Researcher: The target is a DUF5615 family PIN-like protein from Bacteroidota.

Target sequence: MPILFDQNISYRVLNLISTEFPDATHVRLIGLTDFNDYQIFMHARREDFEAIVTLDEDFSLLQLEHKAPPKIIWLRTGNCSTAILAQILLDNADLIRQFLNDETFDCLEIFK

Starting minibinder: MLKEYEGLTLEEFVEVMKRLLKEGRPRNDEAMEELIELVKNAREYPPEEAKEAVKRVLKEVGPIGHVLYQIFVQVFDQ

The predicted pose of the binder on its target:
Amino acid sequence: MPILFDQNISYRVLNLISTEFPDATHVRLIGLTDFNDYQIFMHARREDFEAIVTLDEDFSLLQLEHKAPPKIIWLRTGNCSTAILAQILLDNADLIRQFLNDETFDCLEIFK
Amino acid sequence: MLKEYEGLTLEEFVEVMKRLLKEGRPRNDEAMEELIELVKNAREYPPEEAKEAVKRVLKEVGPIGHVLYQIFVQVFDQ
Repeated sequence: MPILFDQNISYRVLNLISTEFPDATHVRLIGLTDFNDYQIFMHARREDFEAIVTLDEDFSLLQLEHKAPPKIIWLRTGNCSTAILAQILLDNADLIRQFLNDETFDCLEIFK
Repeated sequence: MLKEYEGLTLEEFVEVMKRLLKEGRPRNDEAMEELIELVKNAREYPPEEAKEAVKRVLKEVGPIGHVLYQIFVQVFDQ
């Protein structure tokens, strides 16, 4: 299953990263805009998403409480444009793919 | 991200870990302190045993654990 982008990240990022993440989707595109973080987390588990990509700590805390799946990709990049965020994801595409296949770690923190 | 840590020695990586601990980046400070001591002595063990021990402790450190493991392997395999 693909990775799921949280509402705090613009869905416009998907077109910018499609070369590396063609299967990525966003809560807006699958009808979850009215869901809170817990509901998004449990939906991702139920539908077998590999990971949620988010800008804040809240999903990592949900995962601590409820366990993986899904994995969490936590972007601690600060405020940045969609284009800059896309570039960070592209620059770390190999790291992210290795993380998604990893059997040990359930959270990836990307920072500068 | 990992590019910023290319070419580190093991001793330099220990200093990175100490800085991250001071900055409050680990969710579990005690696990991070244990990790630092383990990494200092990592070359005293067979490589795969060292990697598995480091990985196990990094699971307890918190969300930063995966990236720290990747940096460790990069440094240790050099």

Modeller: All structures and binding effects here are computed predictions, not measurements.

Researcher: The first round is Lys55Pro, in the binder's third helix, where the lysine lies against target Thr104 and Phe105. Is predicted binding lower or higher after this change?

Modeller: Lower, so the starting design remains the parent sequence. No reliable pose emerges for the variant. Proline probably disturbs the helix as well as removing the long side chain that reaches the target loop.

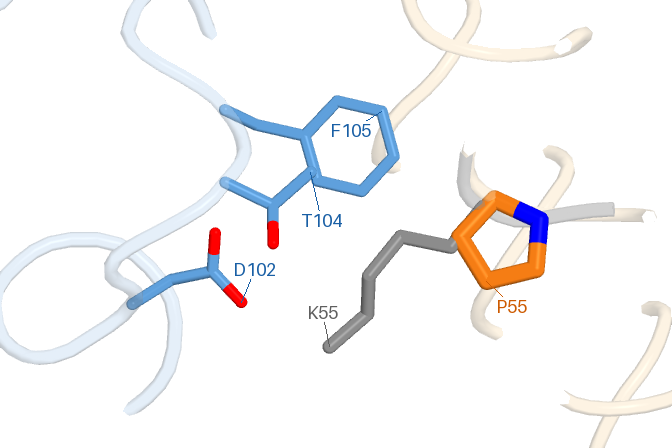
Binder Lys55Pro, with the old side chain gray, the new one orange, and target Asp102, Thr104 and Phe105 blue. Here and below, any dashes link polar atoms that lie close in one sampled model; the text follows the consensus of the predictions, so the two can differ.

Researcher: Binder Arg27, in a loop, forms a salt bridge with target Glu57 and a hydrogen bond with Ser60. How would you describe the predicted impact of Arg27Trp on binding?

Modeller: Strongly negative, most likely. The binder can no longer be placed with confidence. Tryptophan has no charge to pair with the glutamate, and its rigid ring may fit this polar spot poorly.

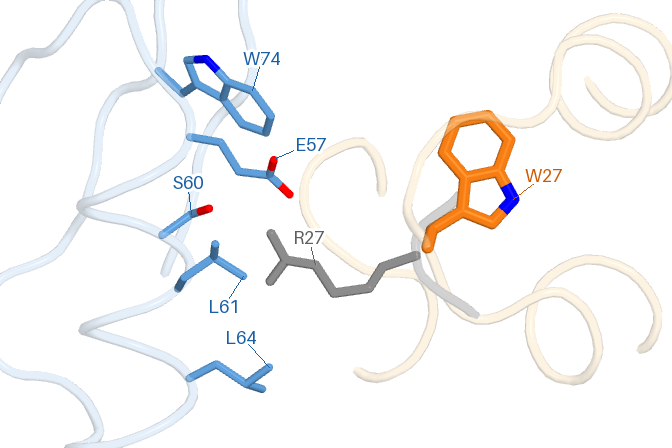
Binder Arg27Trp, laid onto the parent's pose, with target Glu57, Ser60 and Trp74.

Researcher: Binder Lys59, in the third helix, rests against target Thr104. Is the target expected to be bound less tightly after Lys59Ile?

Modeller: Yes, much less tightly. There is no dependable pose to inspect, but a branched, uncharged side chain may be a poor substitute for lysine beside this loop.

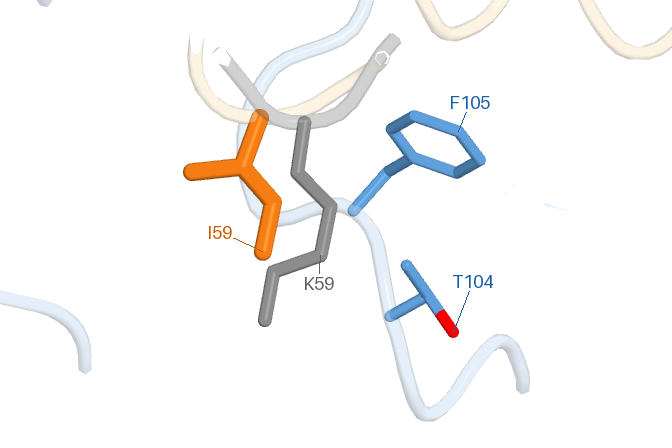
Binder Lys59Ile, superimposed on the parent's pose, with target Thr104 and Phe105.

Researcher: Binder Pro63, in the loop before the fourth helix, contacts target Trp74 and Cys107. Is modelled binding lower or higher after Pro63Ala?

Modeller: Far lower, and the arrangement of the complex becomes uncertain. The proline ring probably both fits against the tryptophan and holds the binder's loop in shape.

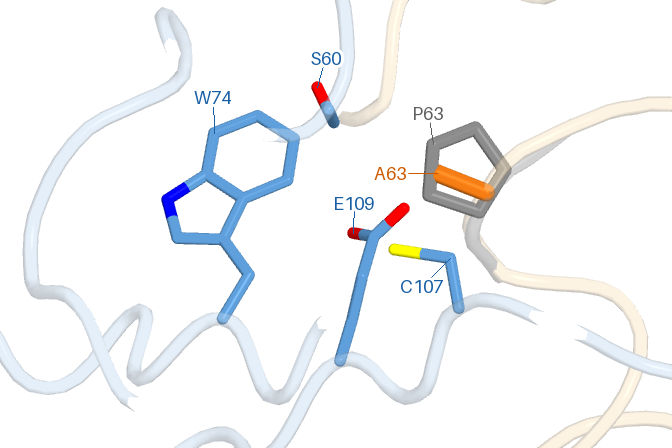
Binder Pro63Ala beside target Trp74, Cys107 and Glu109.

Researcher: Lys55Asp replaces the binder lysine that touches target Thr104 and Phe105. What is its predicted impact on binding?

Modeller: Strongly negative, most likely, with no trustworthy pose. Like proline, aspartate lacks lysine's reach and suits helices poorly. Its charge may also repel nearby target Asp102.

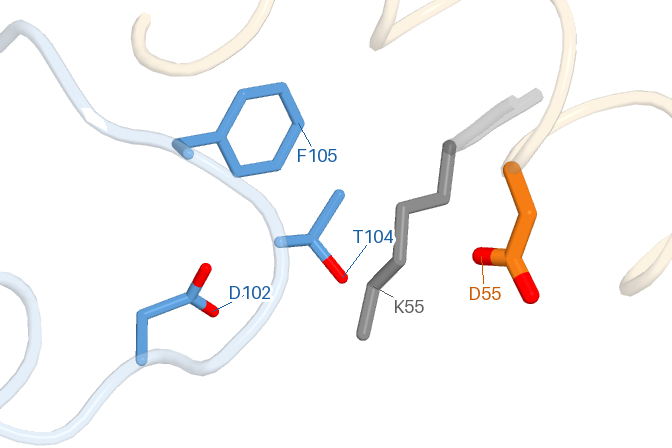
Binder Lys55Asp, laid onto the parent's pose, with target Asp102, Thr104 and Phe105.

Researcher: Binder Leu20, in the first helix, has no consistent contact with the target. Is the target expected to be bound less tightly after Leu20Phe?

Modeller: No, more tightly, and the change enters the parent sequence. Binder Phe20 meets target Phe111, while binder Pro63 gains contact with target Glu109. The larger ring seems to span a gap that leucine leaves open.

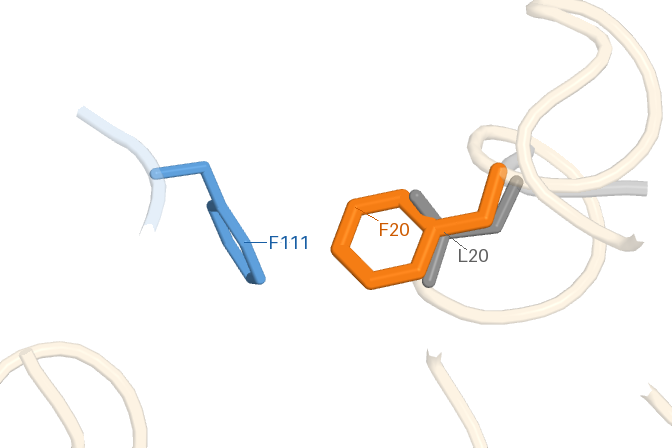
Binder Leu20Phe beside target Phe111.

Researcher: In this parent, binder Leu2, in the N-terminal loop, touches target Leu95. Is predicted binding lower or higher after Leu2Glu?

Modeller: Much lower. The prediction gives no convincing placement, plausibly because a charged carboxylate is costly to bury against a leucine.

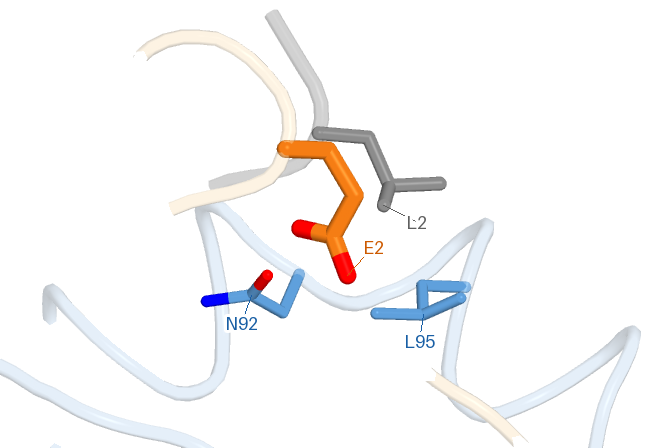
Binder Leu2Glu near target Asn92 and Leu95.

Researcher: Binder His66, in the fourth helix, sits among target Leu95, Phe99, Phe105 and Leu108 and hydrogen-bonds to Gln98. How would you describe the computed impact of His66Phe?

Modeller: Positive, most likely, so it joins Leu20Phe in the parent sequence. Phe66 keeps those hydrophobic neighbours and also lies against target Gln98 and Asp102. The hydrogen bond goes, as does binder Pro63's packing against target Glu109. A nonpolar ring apparently suits this largely oily pocket well enough to outweigh those losses.

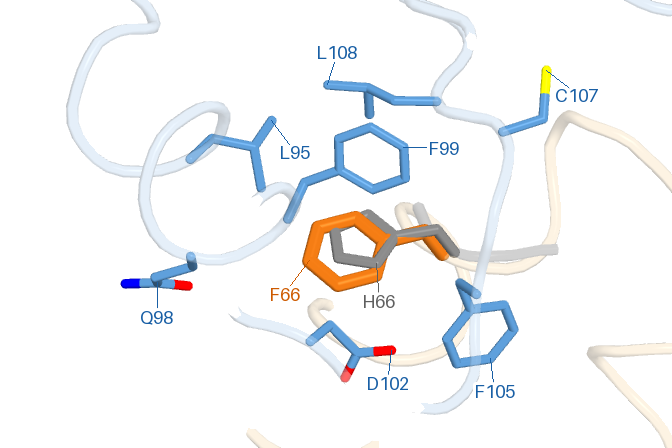
Binder His66Phe among target Leu95, Gln98, Phe99, Asp102, Phe105 and Leu108.

Researcher: Binder Tyr5, in the N-terminal loop, only grazes target Phe111. Is the target expected to be bound less tightly after Tyr5Glu?

Modeller: Yes, far less tightly. Glu5 makes no lasting target contact, and binder Met1 loses its hold on target Asn92, Ile110 and Phe111, although binder Pro63 regains packing against target Glu109. The tyrosine may position the binder's N-terminus.

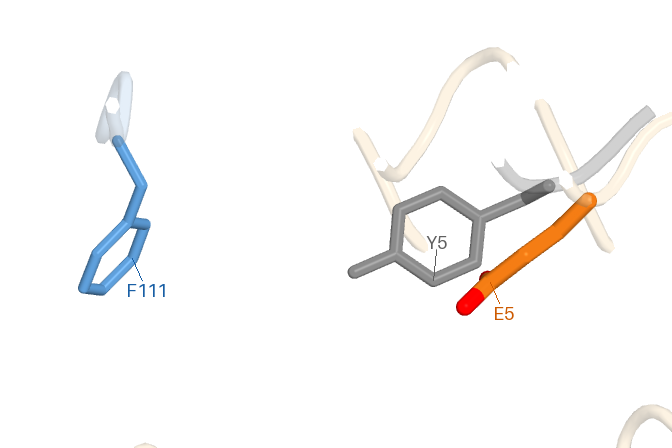
Binder Tyr5Glu near target Phe111.

Researcher: Binder Asn41, in the second helix, has no regular partner on the target. Is predicted binding lower or higher after Asn41His?

Modeller: Neither; essentially the same, and the parent keeps asparagine. Histidine also stays clear of the target, which probably explains the lack of effect.

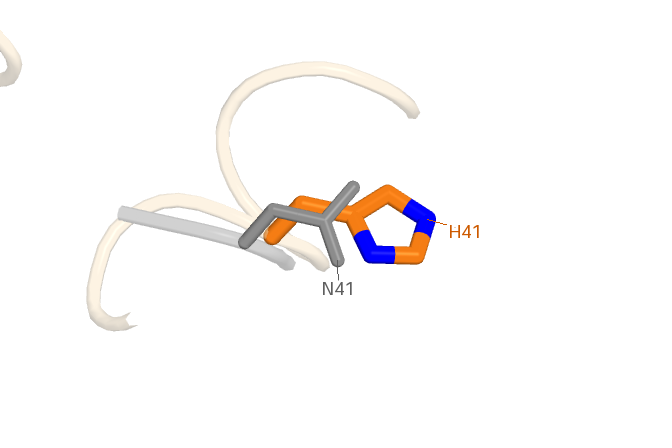
Binder Asn41His, with no target residue close enough to draw.

Researcher: Binder Glu52, in the third helix, also lacks a steady partner on the target. What impact on binding is predicted for Glu52Lys?

Modeller: Negligible, most likely, so it is not carried forward. Lysine finds no partner either, and the charge reversal seems too remote to matter.

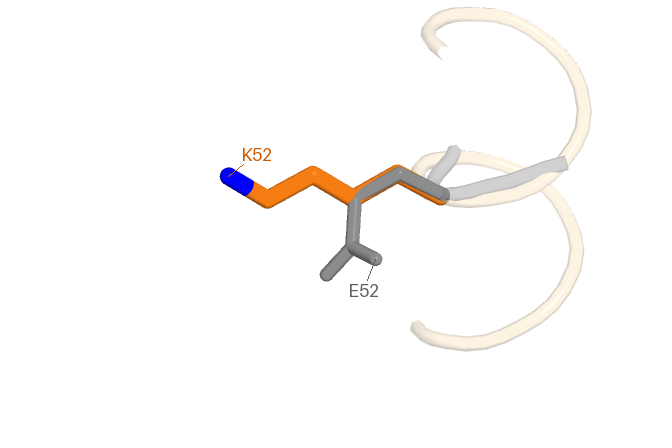
Binder Glu52Lys, with no target residue near enough to show.

Researcher: Tyr5Met replaces the binder tyrosine that brushes target Phe111. Is the target expected to be bound less tightly?

Modeller: Yes, much less tightly. Met5 has no stable target contact. Binder Met1 lets go of target Asn92 and Phe111, and binder Arg25 loses its salt bridge to target Glu109. Since both a charged and a nonpolar replacement dislodge Met1, the tyrosine's particular shape probably supports this loop.

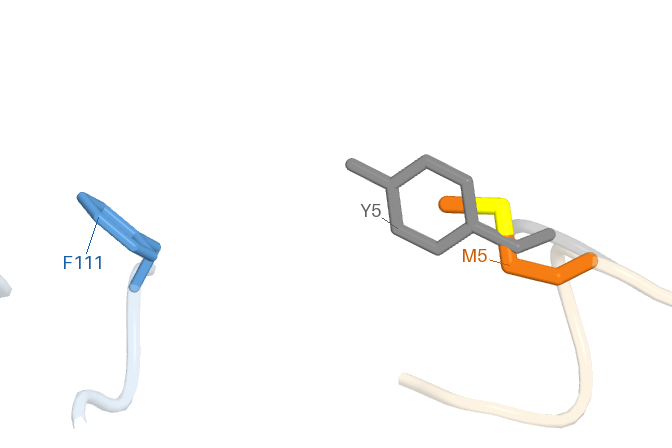
Binder Tyr5Met near target Phe111.

Researcher: Binder Ile64, at the start of the fourth helix, presses against target Phe111. Is modelled binding lower or higher after Ile64Asp?

Modeller: Far lower. The aspartate sits close to target Glu109, another negative charge, and target Phe111 loses contact with binder positions 1, 20 and 64. Repulsion and the breakup of this hydrophobic cluster probably both contribute.

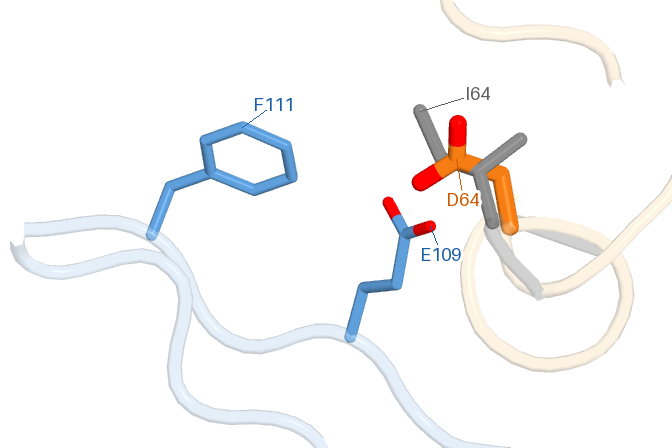
Binder Ile64Asp beside target Glu109 and Phe111.

Researcher: Lys59Glu reverses the charge of the binder lysine resting on target Thr104. How would you describe its predicted impact?

Modeller: Strongly negative, most likely. Glu59 still touches the threonine, and binder Lys55 even gains a hydrogen bond to it, but binder Arg25 and Arg27 lose their salt bridges to target Glu109 and Glu57. Taken with Lys59Ile, this suggests that positive charge matters here, though the local contacts do not explain the distant losses.

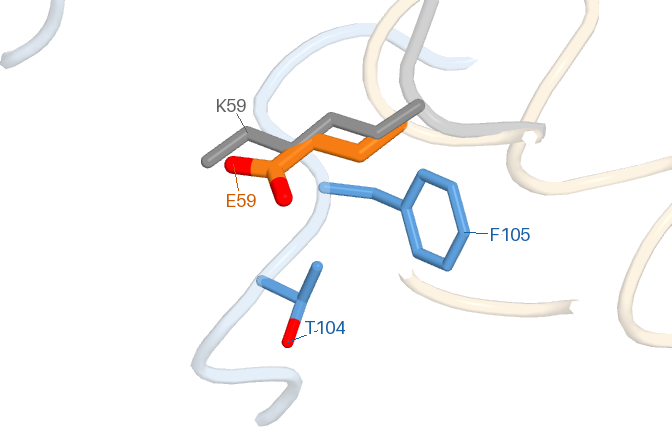
Binder Lys59Glu beside target Thr104 and Phe105.

Researcher: Binder Gln70, in the fourth helix, lightly touches target Leu95 and Gln98. Is the target expected to be bound less tightly after Gln70Arg?

Modeller: No, about equally tightly, and the parent stands. Arg70 leans on target Leu95 and hydrogen-bonds to Gln98, but binder Phe66 loses contact with target Leu108. The gain and loss may cancel.

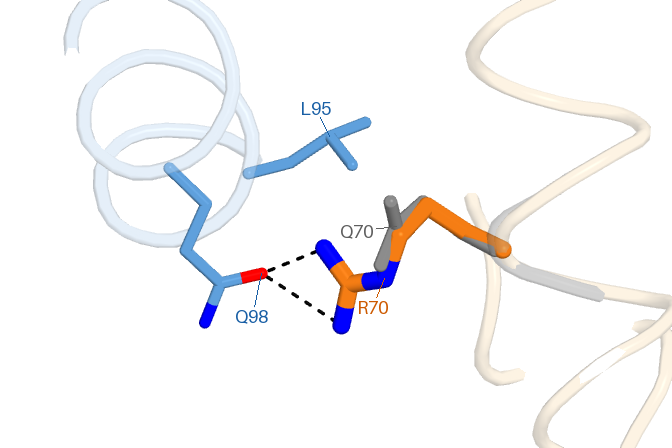
Binder Gln70Arg beside target Leu95 and Gln98.

Researcher: Binder Phe20 reaches from the first helix to target Phe111. Is predicted binding lower or higher after Phe20Asp?

Modeller: Much lower. Asp20 makes no sustained target contact. Binder Leu2 also leaves target Leu95, and binder Arg27 parts from target Glu57 and Ser60. A short, charged residue cannot replace the ring's packing and may unsettle neighbouring parts of the binder.

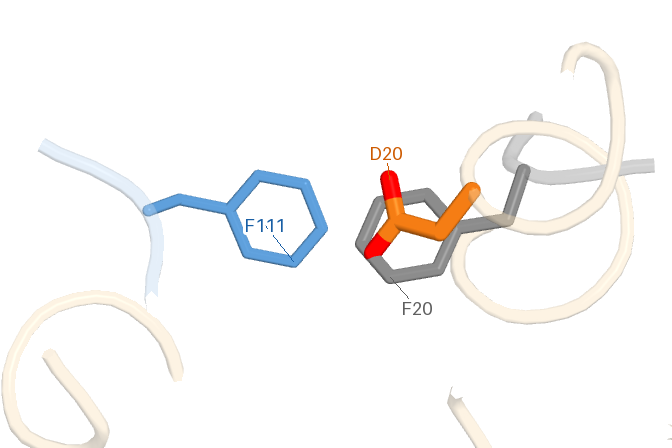
Binder Phe20Asp near target Phe111.

Researcher: Leu2Tyr replaces the binder's loop leucine that contacts target Leu95. What is the computed impact on binding?

Modeller: Negligible, most likely, so leucine stays. Tyr2 keeps the Leu95 contact, touches target Phe111 and hydrogen-bonds to its backbone. The contacts do not explain why these additions bring no benefit. Set beside Leu2Glu, the result suggests that hydrophobic cover for Leu95 is the main requirement.

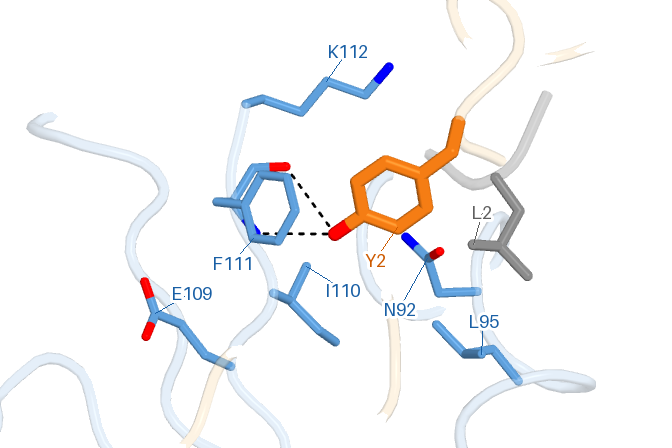
Binder Leu2Tyr with target Asn92, Leu95, Ile110 and Phe111.

Researcher: Gln70Leu replaces the binder glutamine that skims target Leu95 and Gln98. Is the target expected to be bound less tightly?

Modeller: No, about equally tightly, and the change is not kept. Leu70 rests against target Gln98, while binder Phe66 again loses target Leu108. As with arginine, closer contact here seems to trade against the fit of the neighbouring ring.

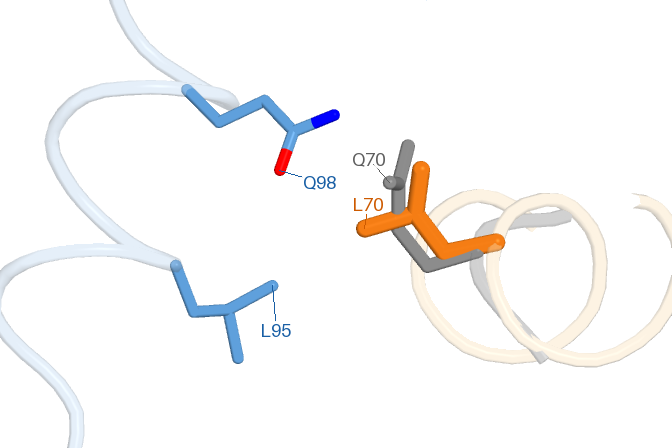
Binder Gln70Leu beside target Leu95 and Gln98.

Researcher: In the parent sequence, the binder's loop residue Pro63 contacts target Trp74 and Cys107 and shares a backbone-to-backbone hydrogen bond with target Glu109. Is predicted binding lower or higher after Pro63Leu?

Modeller: Far lower. Leu63 touches target Ser60, Trp74, Cys107 and Glu109, but the backbone hydrogen bond disappears, along with the salt bridges of binder Arg25 and Arg27. With both small alanine and bulky leucine faring badly, proline's constrained geometry is probably what counts.

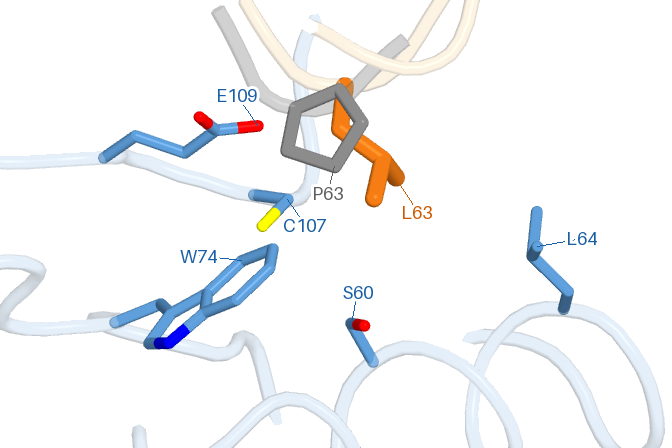
Binder Pro63Leu among target Ser60, Trp74, Cys107 and Glu109.

Researcher: Which design comes out best overall?

Modeller: The one carrying Leu20Phe and His66Phe, which is predicted to bind far better than the starting design, with a confidently modelled interface.

Final sequence: MLKEYEGLTLEEFVEVMKRFLKEGRPRNDEAMEELIELVKNAREYPPEEAKEAVKRVLKEVGPIGFVLYQIFVQVFDQ

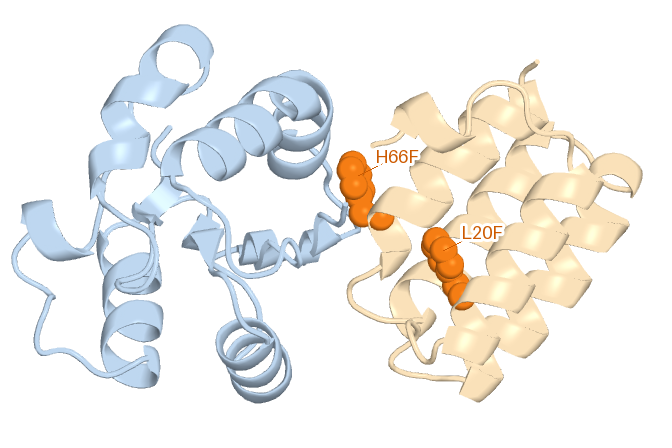
The whole final complex, with the target pale blue, the binder pale orange, and the changed binder side chains Phe20 and Phe66 as orange spheres.

Researcher: What does this target want from a binder?

Modeller: The predictions favor aromatic packing in two hydrophobic regions. Binder Phe66 fills the pocket lined by target Leu95, Phe99, Phe105 and Leu108, with binder Leu58 and Tyr69 also covering Phe105. Binder Phe20 joins Met1, Ile64 and Val67 around target Phe111. At binder position 2, either leucine or tyrosine serves to cover target Leu95.

Around these regions they favor long, positive side chains: binder Arg25 and Arg27 pairing with target Glu109 and Glu57, and binder Lys55 and Lys59 against the target loop at Thr104. They also favor keeping binder Pro63 and Tyr5, probably for the loop shapes they support, even though the tyrosine hardly meets the target.

They disfavor acidic residues at binder positions 2, 5, 20, 55, 59 and 64, as well as proline at 55, isoleucine at 59 and tryptophan at 27. The changes tried at binder positions 41, 52 and 70 make little difference. An added contact alone is no promise of better predicted binding, so each change needs judging by what happens across the whole interface.